The target is a bacterial cyclase.

Target sequence: MFYMFVRHAVKDFSKWKPAFDADESARRAAGLKELNLWRNADEPHEVILLFEVSDLAKAKAFAASVEIRNRMTASGVTGRPEIIFLSES

Starting binder: SMKPLLDFVKAYIENLKANGREAVAEIMEEFYEELVKVKTKEELLKLVEKYYNKLVEKFGDEYEGESFGEVFDIIIELWDEYENQ

This is the structural model for those sequences.
Amino acid sequence: MFYMFVRHAVKDFSKWKPAFDADESARRAAGLKELNLWRNADEPHEVILLFEVSDLAKAKAFAASVEIRNRMTASGVTGRPEIIFLSES
Amino acid sequence: SMKPLLDFVKAYIENLKANGREAVAEIMEEFYEELVKVKTKEELLKLVEKYYNKLVEKFGDEYEGESFGEVFDIIIELWDEYENQ
């Protein structure tokens, strides 16, 4: 089984979260199922996400696309997101 | 096998089409047709350079150029994985 770990900061969580939620269908089309959403307890502007990955090629293509990069910036993601693809050991 | 690399490129092309990026998708389809003929890393790197430059020249604002660079970096990584099998 594969997973995608994401860590990034957001300017305003209350504006980011609805925009993130609106992308759910696009993520599922790319084989990404949300498992967890956390906020850093000491740095609440930092968001950590875990997704289950059903199609590694589609998930990588989605994550690399200019379209998702544009949507992340528009929703208030700041800096460079950290994205790591994981496999079970 | 080259399947993970080829699947990634096909998925990227499908994503481009789904987002209305037909002009980029057409160029990446040309890339794919050449990619299936590549036999060495040297050939791959020449092909990548050709198509990266073509995309940046036609569509390259700073933002899109970074995205194109990341895509081709993934392609090279998947080639290296294939080559090490």
């Amino acid at each position: 089984m594969f997973y995608m770990f994401v860590r990034h900061a957001v300017k305003d969580f209350s504006k980011w979260k609805p925009a993130f939620d609106a992308d759910e269908s696009a993520r599922r089309a790319a084989g990404l199922k949300e498992l967890n959403l956390w906020r850093n307890a000491d740095e609440p502007h930092e968001v950590i996400l875990l997704f289950e990955v059903s199609d590694l090629a589609k998930a990588k293509a989605f994550a690399a696309s200019v379209e998702i990069r544009n949507r992340m910036t528009a929703s208030g993601v700041t800096g460079r997101p950290e994205i790591i693809f994981l496999s079970e050991s | 096998s080259m399947k993970p690399l080829l699947d990634f490129v096909k998925a990227y092309i499908e994503n481009l089409k789904a987002n209305g990026r037909e002009a980029v998708a057409e160029i990446m389809e040309e890339f794919y047709e050449e990619l299936v003929k590549v036999k060495t890393k040297e050939e791959l790197l020449k092909l990548v350079e050709k198509y990266y430059n073509k995309l940046v020249e036609k569509f390259g604002d700073e933002y899109e150029g970074e995205s194109f660079g990341e895509v081709f970096d993934i392609i090279i990584e998947l080639w290296d994985e294939y080559e090490n099998q």

Every structure here is predicted, and every statement about binding is inferred from those predictions rather than measured.

## Variant 1

Q: Do Phe8Leu and Asn19His strengthen, weaken or preserve the starting binder's predicted binding?

A: They weaken it greatly, by this estimate. In the parent's first helix, Phe8 rests against target Lys60 and Ala61, and Asn19 against target Glu67. The variant cannot be placed reliably on the target. Leucine gives up a broad aromatic face and histidine adds bulk, so either could be responsible.

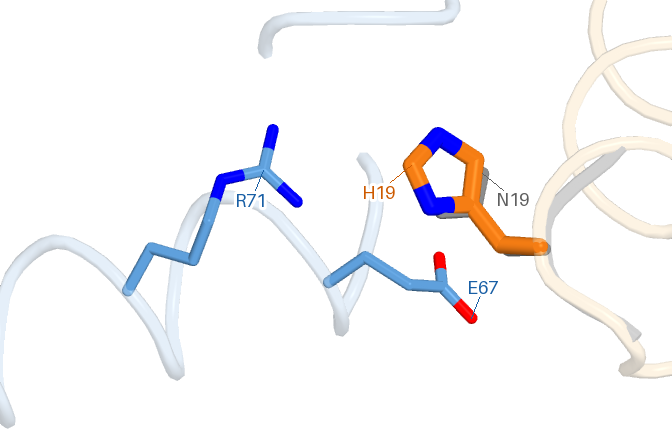
Asn19His overlaid on the parent's pose near Glu67 and Arg71, with the old side chain gray, the new one orange and target residues blue. Each close-up shows one of several predicted models, with close polar atoms joined by dashes; the text counts only contacts that most of the models share.

## Variant 2

Q: Do Phe8His and Glu64Tyr leave binding intact?

A: No, they severely impair predicted binding, leaving no dependable pose. Histidine keeps a ring at position 8 but is more polar, which may suit target Ala61 and the hydrocarbon stem of Lys60 poorly. Binder Glu64, in the fourth helix, only grazes target Val66, though a large tyrosine there could also contribute.

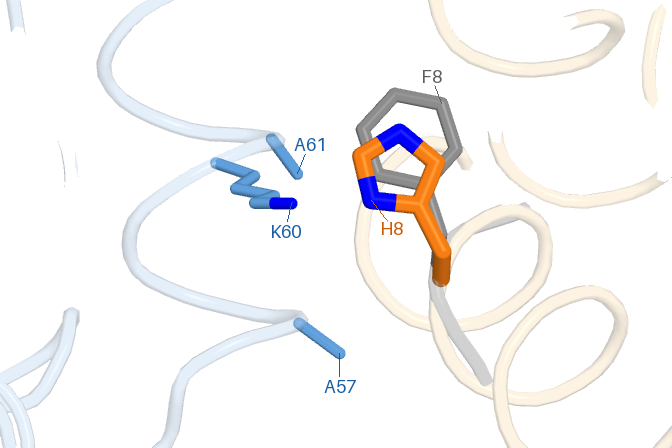
Phe8His overlaid on the parent's pose, with target Ala57, Lys60 and Ala61.

## Variant 3

Q: True or false: Phe8Leu with Val71Ile makes a weaker binder.

A: True, it is predicted to be much weaker. Phe8's ring is again taken from target Lys60 and Ala61, while binder Val71, which brushes target Ala64, grows slightly. With the binding mode uncertain, neither mutation can be singled out.

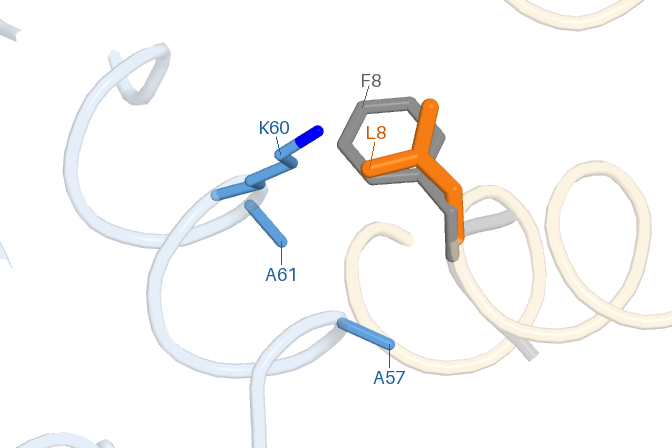
Phe8Leu, with target Ala57, Lys60 and Ala61.

## Variant 4

Q: Ala11Arg with Asn15His: good idea or bad idea for binding?

A: Bad idea; predicted binding drops steeply and no convincing complex forms. Binder Ala11 sits against target Lys58, so arginine could bring like charges together. Its helix neighbor Asn15 lightly touches target Phe62, Ser65 and Glu67, where histidine might be cramped.

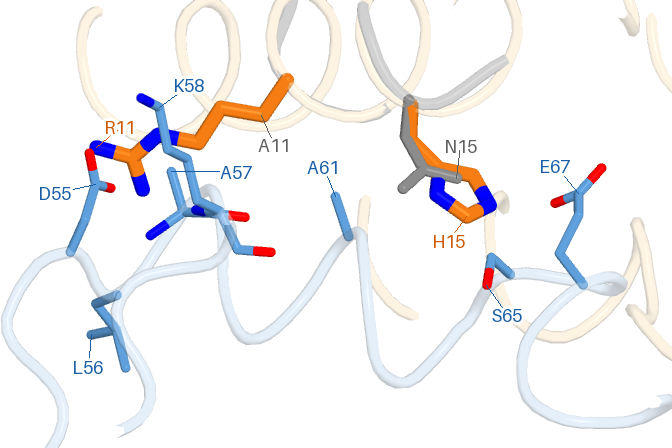
Ala11Arg and Asn15His overlaid on the parent's pose, with target residues including Lys58, Ser65 and Glu67.

## Variant 5

Q: Do Phe8Leu and Tyr12His improve binding?

A: No, they make predicted binding far worse, and the pose is unreliable. Binder Phe8 and Tyr12, a helical turn apart, both reach target Ala61, Tyr12 only faintly. Shrinking both plausibly leaves this patch poorly covered.

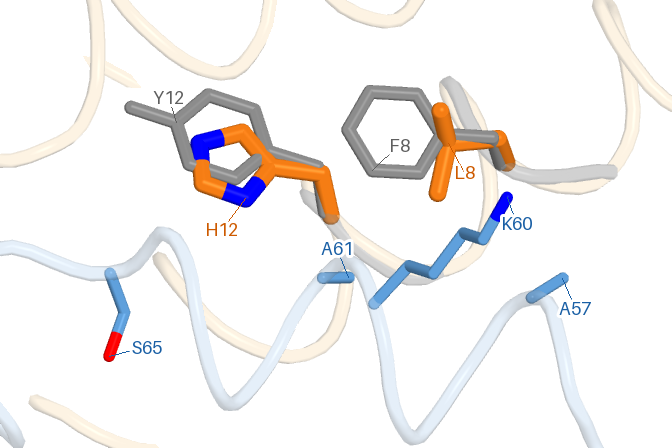
Phe8Leu and Tyr12His overlaid on the parent's pose, with target Ala57, Lys60, Ala61 and Ser65.

## Variant 6

Q: What is the best estimate for Tyr63Phe with Val71Ala: stronger, weaker or unchanged binding?

A: Stronger, by this estimate. In the fourth helix, Tyr63 lies against target Arg69 and Asn70 and hydrogen-bonds to Thr73. Phenylalanine loses that bond, keeps the other contacts and adds target Val66, a natural partner for a nonpolar ring. Ala71 skims target Ala64 as valine did. The credit cannot be divided, and both mutations enter the new parent.

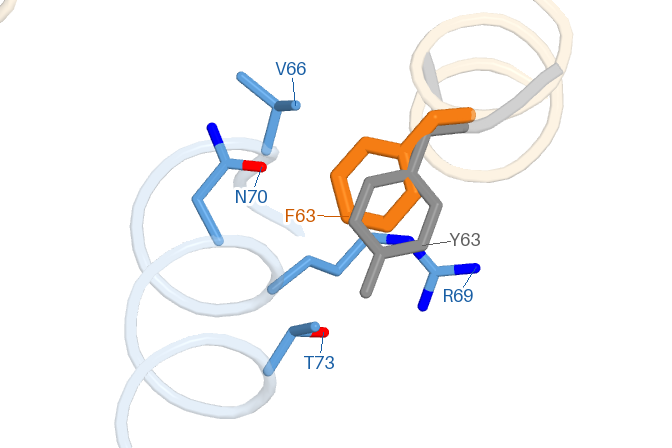
Tyr63Phe, with target Val66, Arg69, Asn70 and Thr73.

## Variant 7

Q: Does binding survive Tyr12Asn and Asn19His?

A: No, it is predicted to suffer badly, with no trustworthy pose. Binder Tyr12 now lies against target Ala61 and Ala64, methyl groups that a small, polar asparagine would probably cover poorly. Histidine also alters binder Asn19's contact with target Glu67.

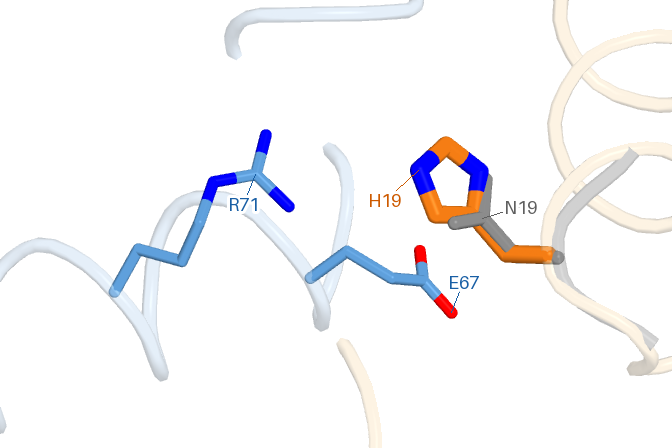
Asn19His overlaid on the parent's pose, with target Glu67 and Arg71.

## Variant 8

Q: True or false: Phe8Tyr with Ala11Asp weakens the binder.

A: True, predicted binding becomes far weaker and the placement is uncertain. Tyrosine adds a hydroxyl to the ring against target Lys60 and Ala61. Aspartate might seem a good partner for target Lys58, which Ala11 contacts, but target Asp55 is also nearby. Either added polar group could be costly.

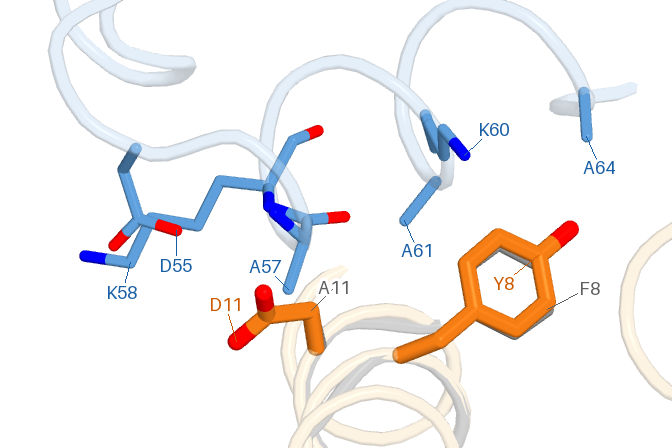
Phe8Tyr and Ala11Asp overlaid on the parent's pose, with target residues including Asp55, Lys58, Lys60 and Ala61.

## Variant 9

Q: Are Phe8Asn and Glu14Arg a good idea for binding?

A: No; expected affinity falls sharply, and the binder finds no clear pose. Asparagine removes the nonpolar cover over target Lys60 and Ala61. Binder Glu14 only just reaches target Lys58, but reversing its charge could turn mild attraction into repulsion.

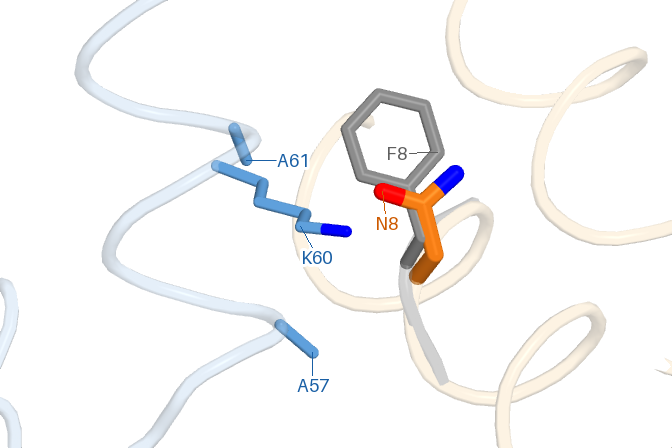
Phe8Asn overlaid on the parent's pose, with target Ala57, Lys60 and Ala61.

## Variant 10

Q: Do Ala11Val and Phe63Tyr improve binding?

A: No, the computed result is far worse, without a credible pose. Valine puts a branched side chain, less suited to helices, against target Lys58. Tyrosine restores a hydroxyl to the ring contacting target Val66, Arg69 and Asn70. The starting binder accommodates Tyr63, so suspicion leans toward Val11, without proof.

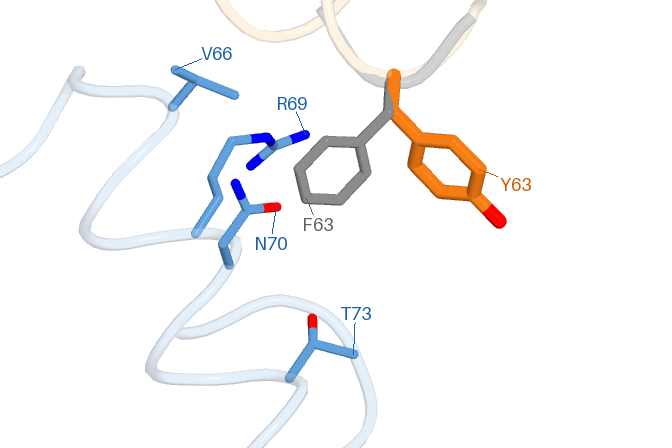
Phe63Tyr overlaid on the parent's pose, with target Val66, Arg69, Asn70 and Thr73.

## Variant 11

Q: Would you estimate that Phe63Ile and Glu70Met strengthen, weaken or preserve binding?

A: They strengthen it greatly, by this estimate. Binder Ile63 keeps target Val66 and Asn70 but lets go of Arg69. Binder Glu70 forms salt bridges with target Arg69 and Arg80; methionine trades these for packing against Ala63, Ala64 and Arg69. Binder Ile74 also gains contact with target Lys60. Nonpolar packing may be worth more here than exposed ion pairs, although neither mutation is isolated. Both carry forward.

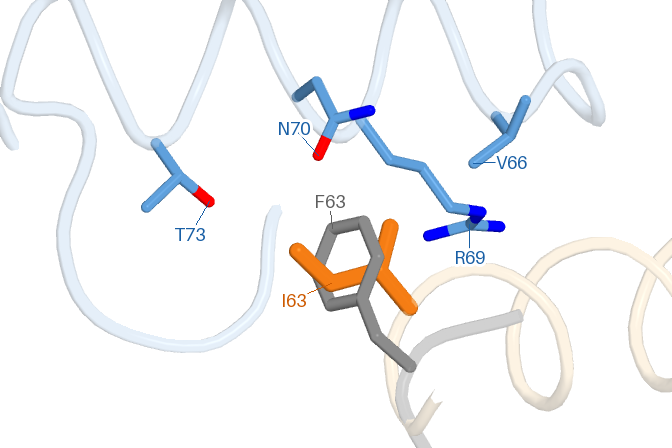
Phe63Ile, with target Val66, Arg69, Asn70 and Thr73.

## Variant 12

Q: Do Phe8Glu and Met70Phe leave binding intact?

A: No, they heavily impair it in the model, and no pose is convincing. Glutamate could attract target Lys60 but cannot replace Phe8's nonpolar surface. A rigid ring may also fit target Ala63, Ala64 and Arg69 less well than the binder's flexible Met70.

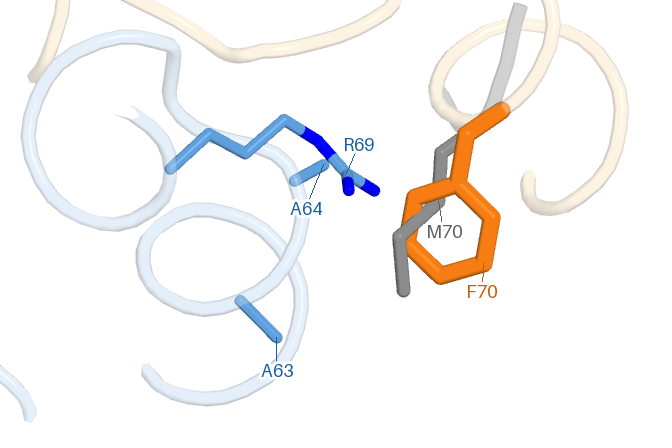
Met70Phe overlaid on the parent's pose, with target Ala63, Ala64 and Arg69.

## Variant 13

Q: True or false: Asp61Glu with Phe68Tyr makes a weaker binder.

A: False, it is predicted to be stronger. Binder position 61 lies in a loop and position 68 in the fourth helix. Neither touches the target consistently before or after, so contacts do not explain the gain. Both mutations join the parent.

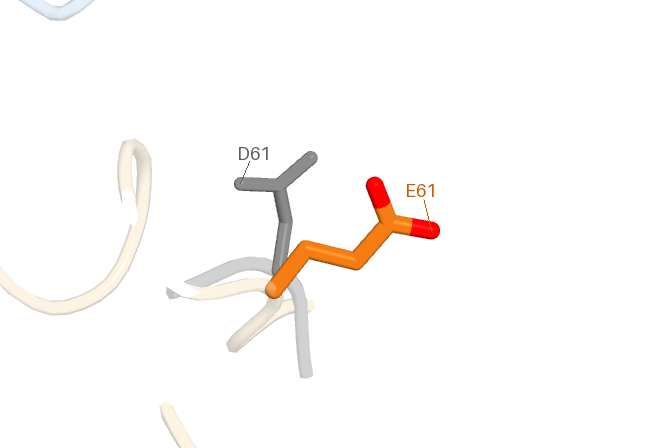
Asp61Glu, with no target residue close enough to be drawn.

## Variant 14

Q: Tyr12Arg with Ala71Val: good or bad for binding?

A: Bad; predicted binding plunges and the pose becomes doubtful. Arginine puts a charge where Tyr12's ring covers target Ala61 and Ala64. Valine adds bulk near the same Ala64, but the starting binder tolerates it, making Arg12 the likelier cause.

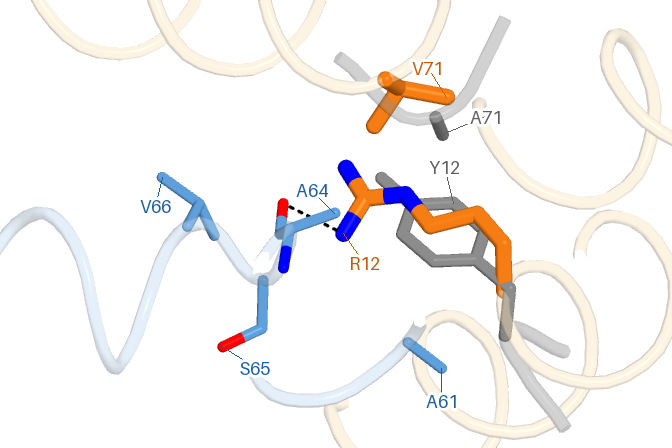
Tyr12Arg and Ala71Val, with target Ala61, Ala64, Ser65 and Val66.

## Variant 15

Q: Do Ala11Phe and Tyr12Thr improve binding?

A: No, they make predicted binding much worse. Binder Ala11 now contacts target Ala57, and phenylalanine extends this to Lys58. However, Thr12 loses target Ala64 and scarcely reaches Ala61, while binder Met70 comes away from target Arg69. A ring at position 11 apparently cannot substitute for one at 12.

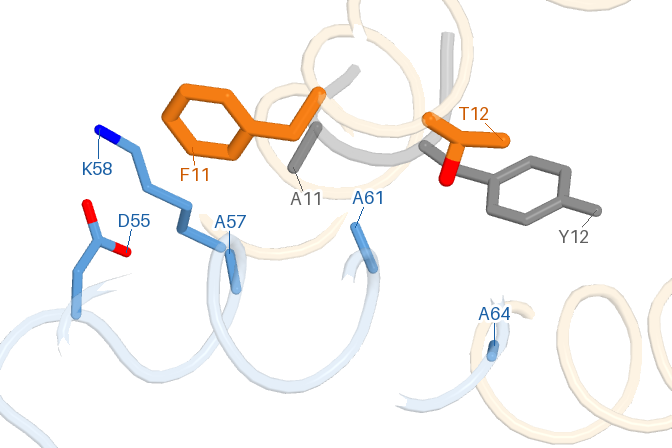
Ala11Phe and Tyr12Thr, with target Asp55, Ala57, Lys58, Ala61 and Ala64.

## Variant 16

Q: By your best estimate, do Ile63Val and Met70Val strengthen, weaken or preserve binding?

A: They roughly preserve it, by this estimate. In the current parent, Ile63 only brushes target Val66, Arg69, Asn70 and Thr73, whereas Val63 settles against Arg69. Binder Val70 retains target Ala64 and Arg69 but loses Ala63. Smaller nonpolar side chains seem acceptable here, but the parent stays unchanged.

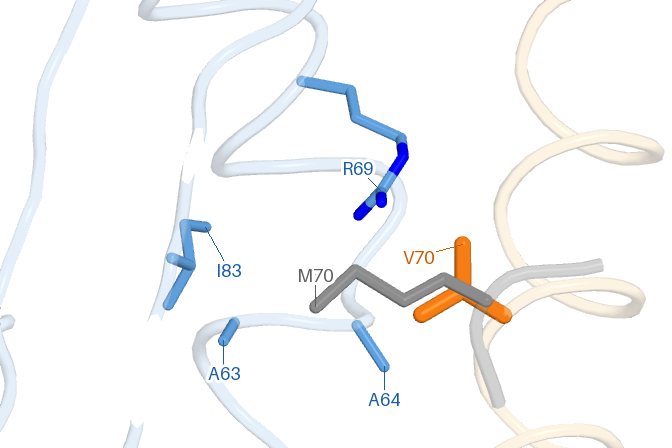
Met70Val, with target Ala63, Ala64, Arg69 and Ile83.

## Variant 17

Q: Do Tyr12Leu and Arg21Lys leave binding intact?

A: No, predicted binding is badly impaired. Binder Leu12 keeps target Ala61 but loses Ala64. Arg21, in a binder loop, leans on target Val66 and forms a salt bridge with Glu67; lysine, despite its matching charge, merely grazes Glu67. Binder Ser67 also loses its hydrogen bonds to the backbone of target Ala64 and Val66, and Met70 loses target Arg69. These conservative swaps seem to loosen the wider interface.

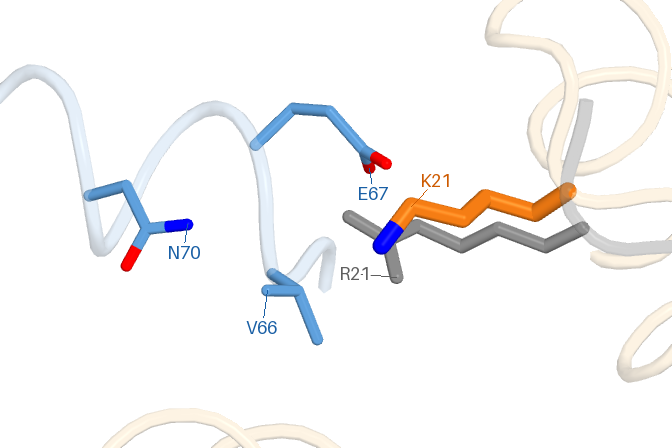
Arg21Lys, with target Val66, Glu67 and Asn70.

## The best design and what the target wants

The best design is variant 13, which carries Asp61Glu, Tyr63Ile, Phe68Tyr, Glu70Met and Val71Ala. It is predicted to bind far better than the starting binder, with a confidently modelled interface.

Final binder: SMKPLLDFVKAYIENLKANGREAVAEIMEEFYEELVKVKTKEELLKLVEKYYNKLVEKFGEEIEGESYGMAFDIIIELWDEYENQ

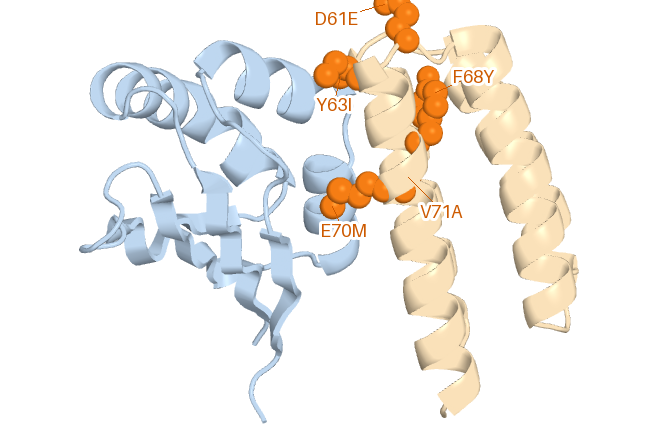
The final complex, with the target pale blue, the binder pale orange and side chains that differ from the start as orange spheres.

The predictions favor nonpolar cover for the target's alanine-rich helical surface. In the binder's first helix, that means Phe8 against target Lys60 and Ala61, Tyr12 over target Ala61 and Ala64, and small Ala11 beside target Ala57. Every variant altering one of these fares far worse, though always with a second mutation present.

In the binder's fourth helix, the predictions favor aliphatic side chains at 63 and 70, with isoleucine and methionine about matched by a pair of valines. Ile74 meets target Lys60, and Glu64 lies against target Val66. The polar contacts to retain are binder Ser67 with the target backbone, and binder Arg21 and Asn19 with target Glu67.

The models argue against replacing the rings at binder positions 8 and 12, enlarging position 11, or assuming that lysine can stand in for Arg21. They also give little reason to protect Glu70's salt bridges at the expense of nonpolar packing.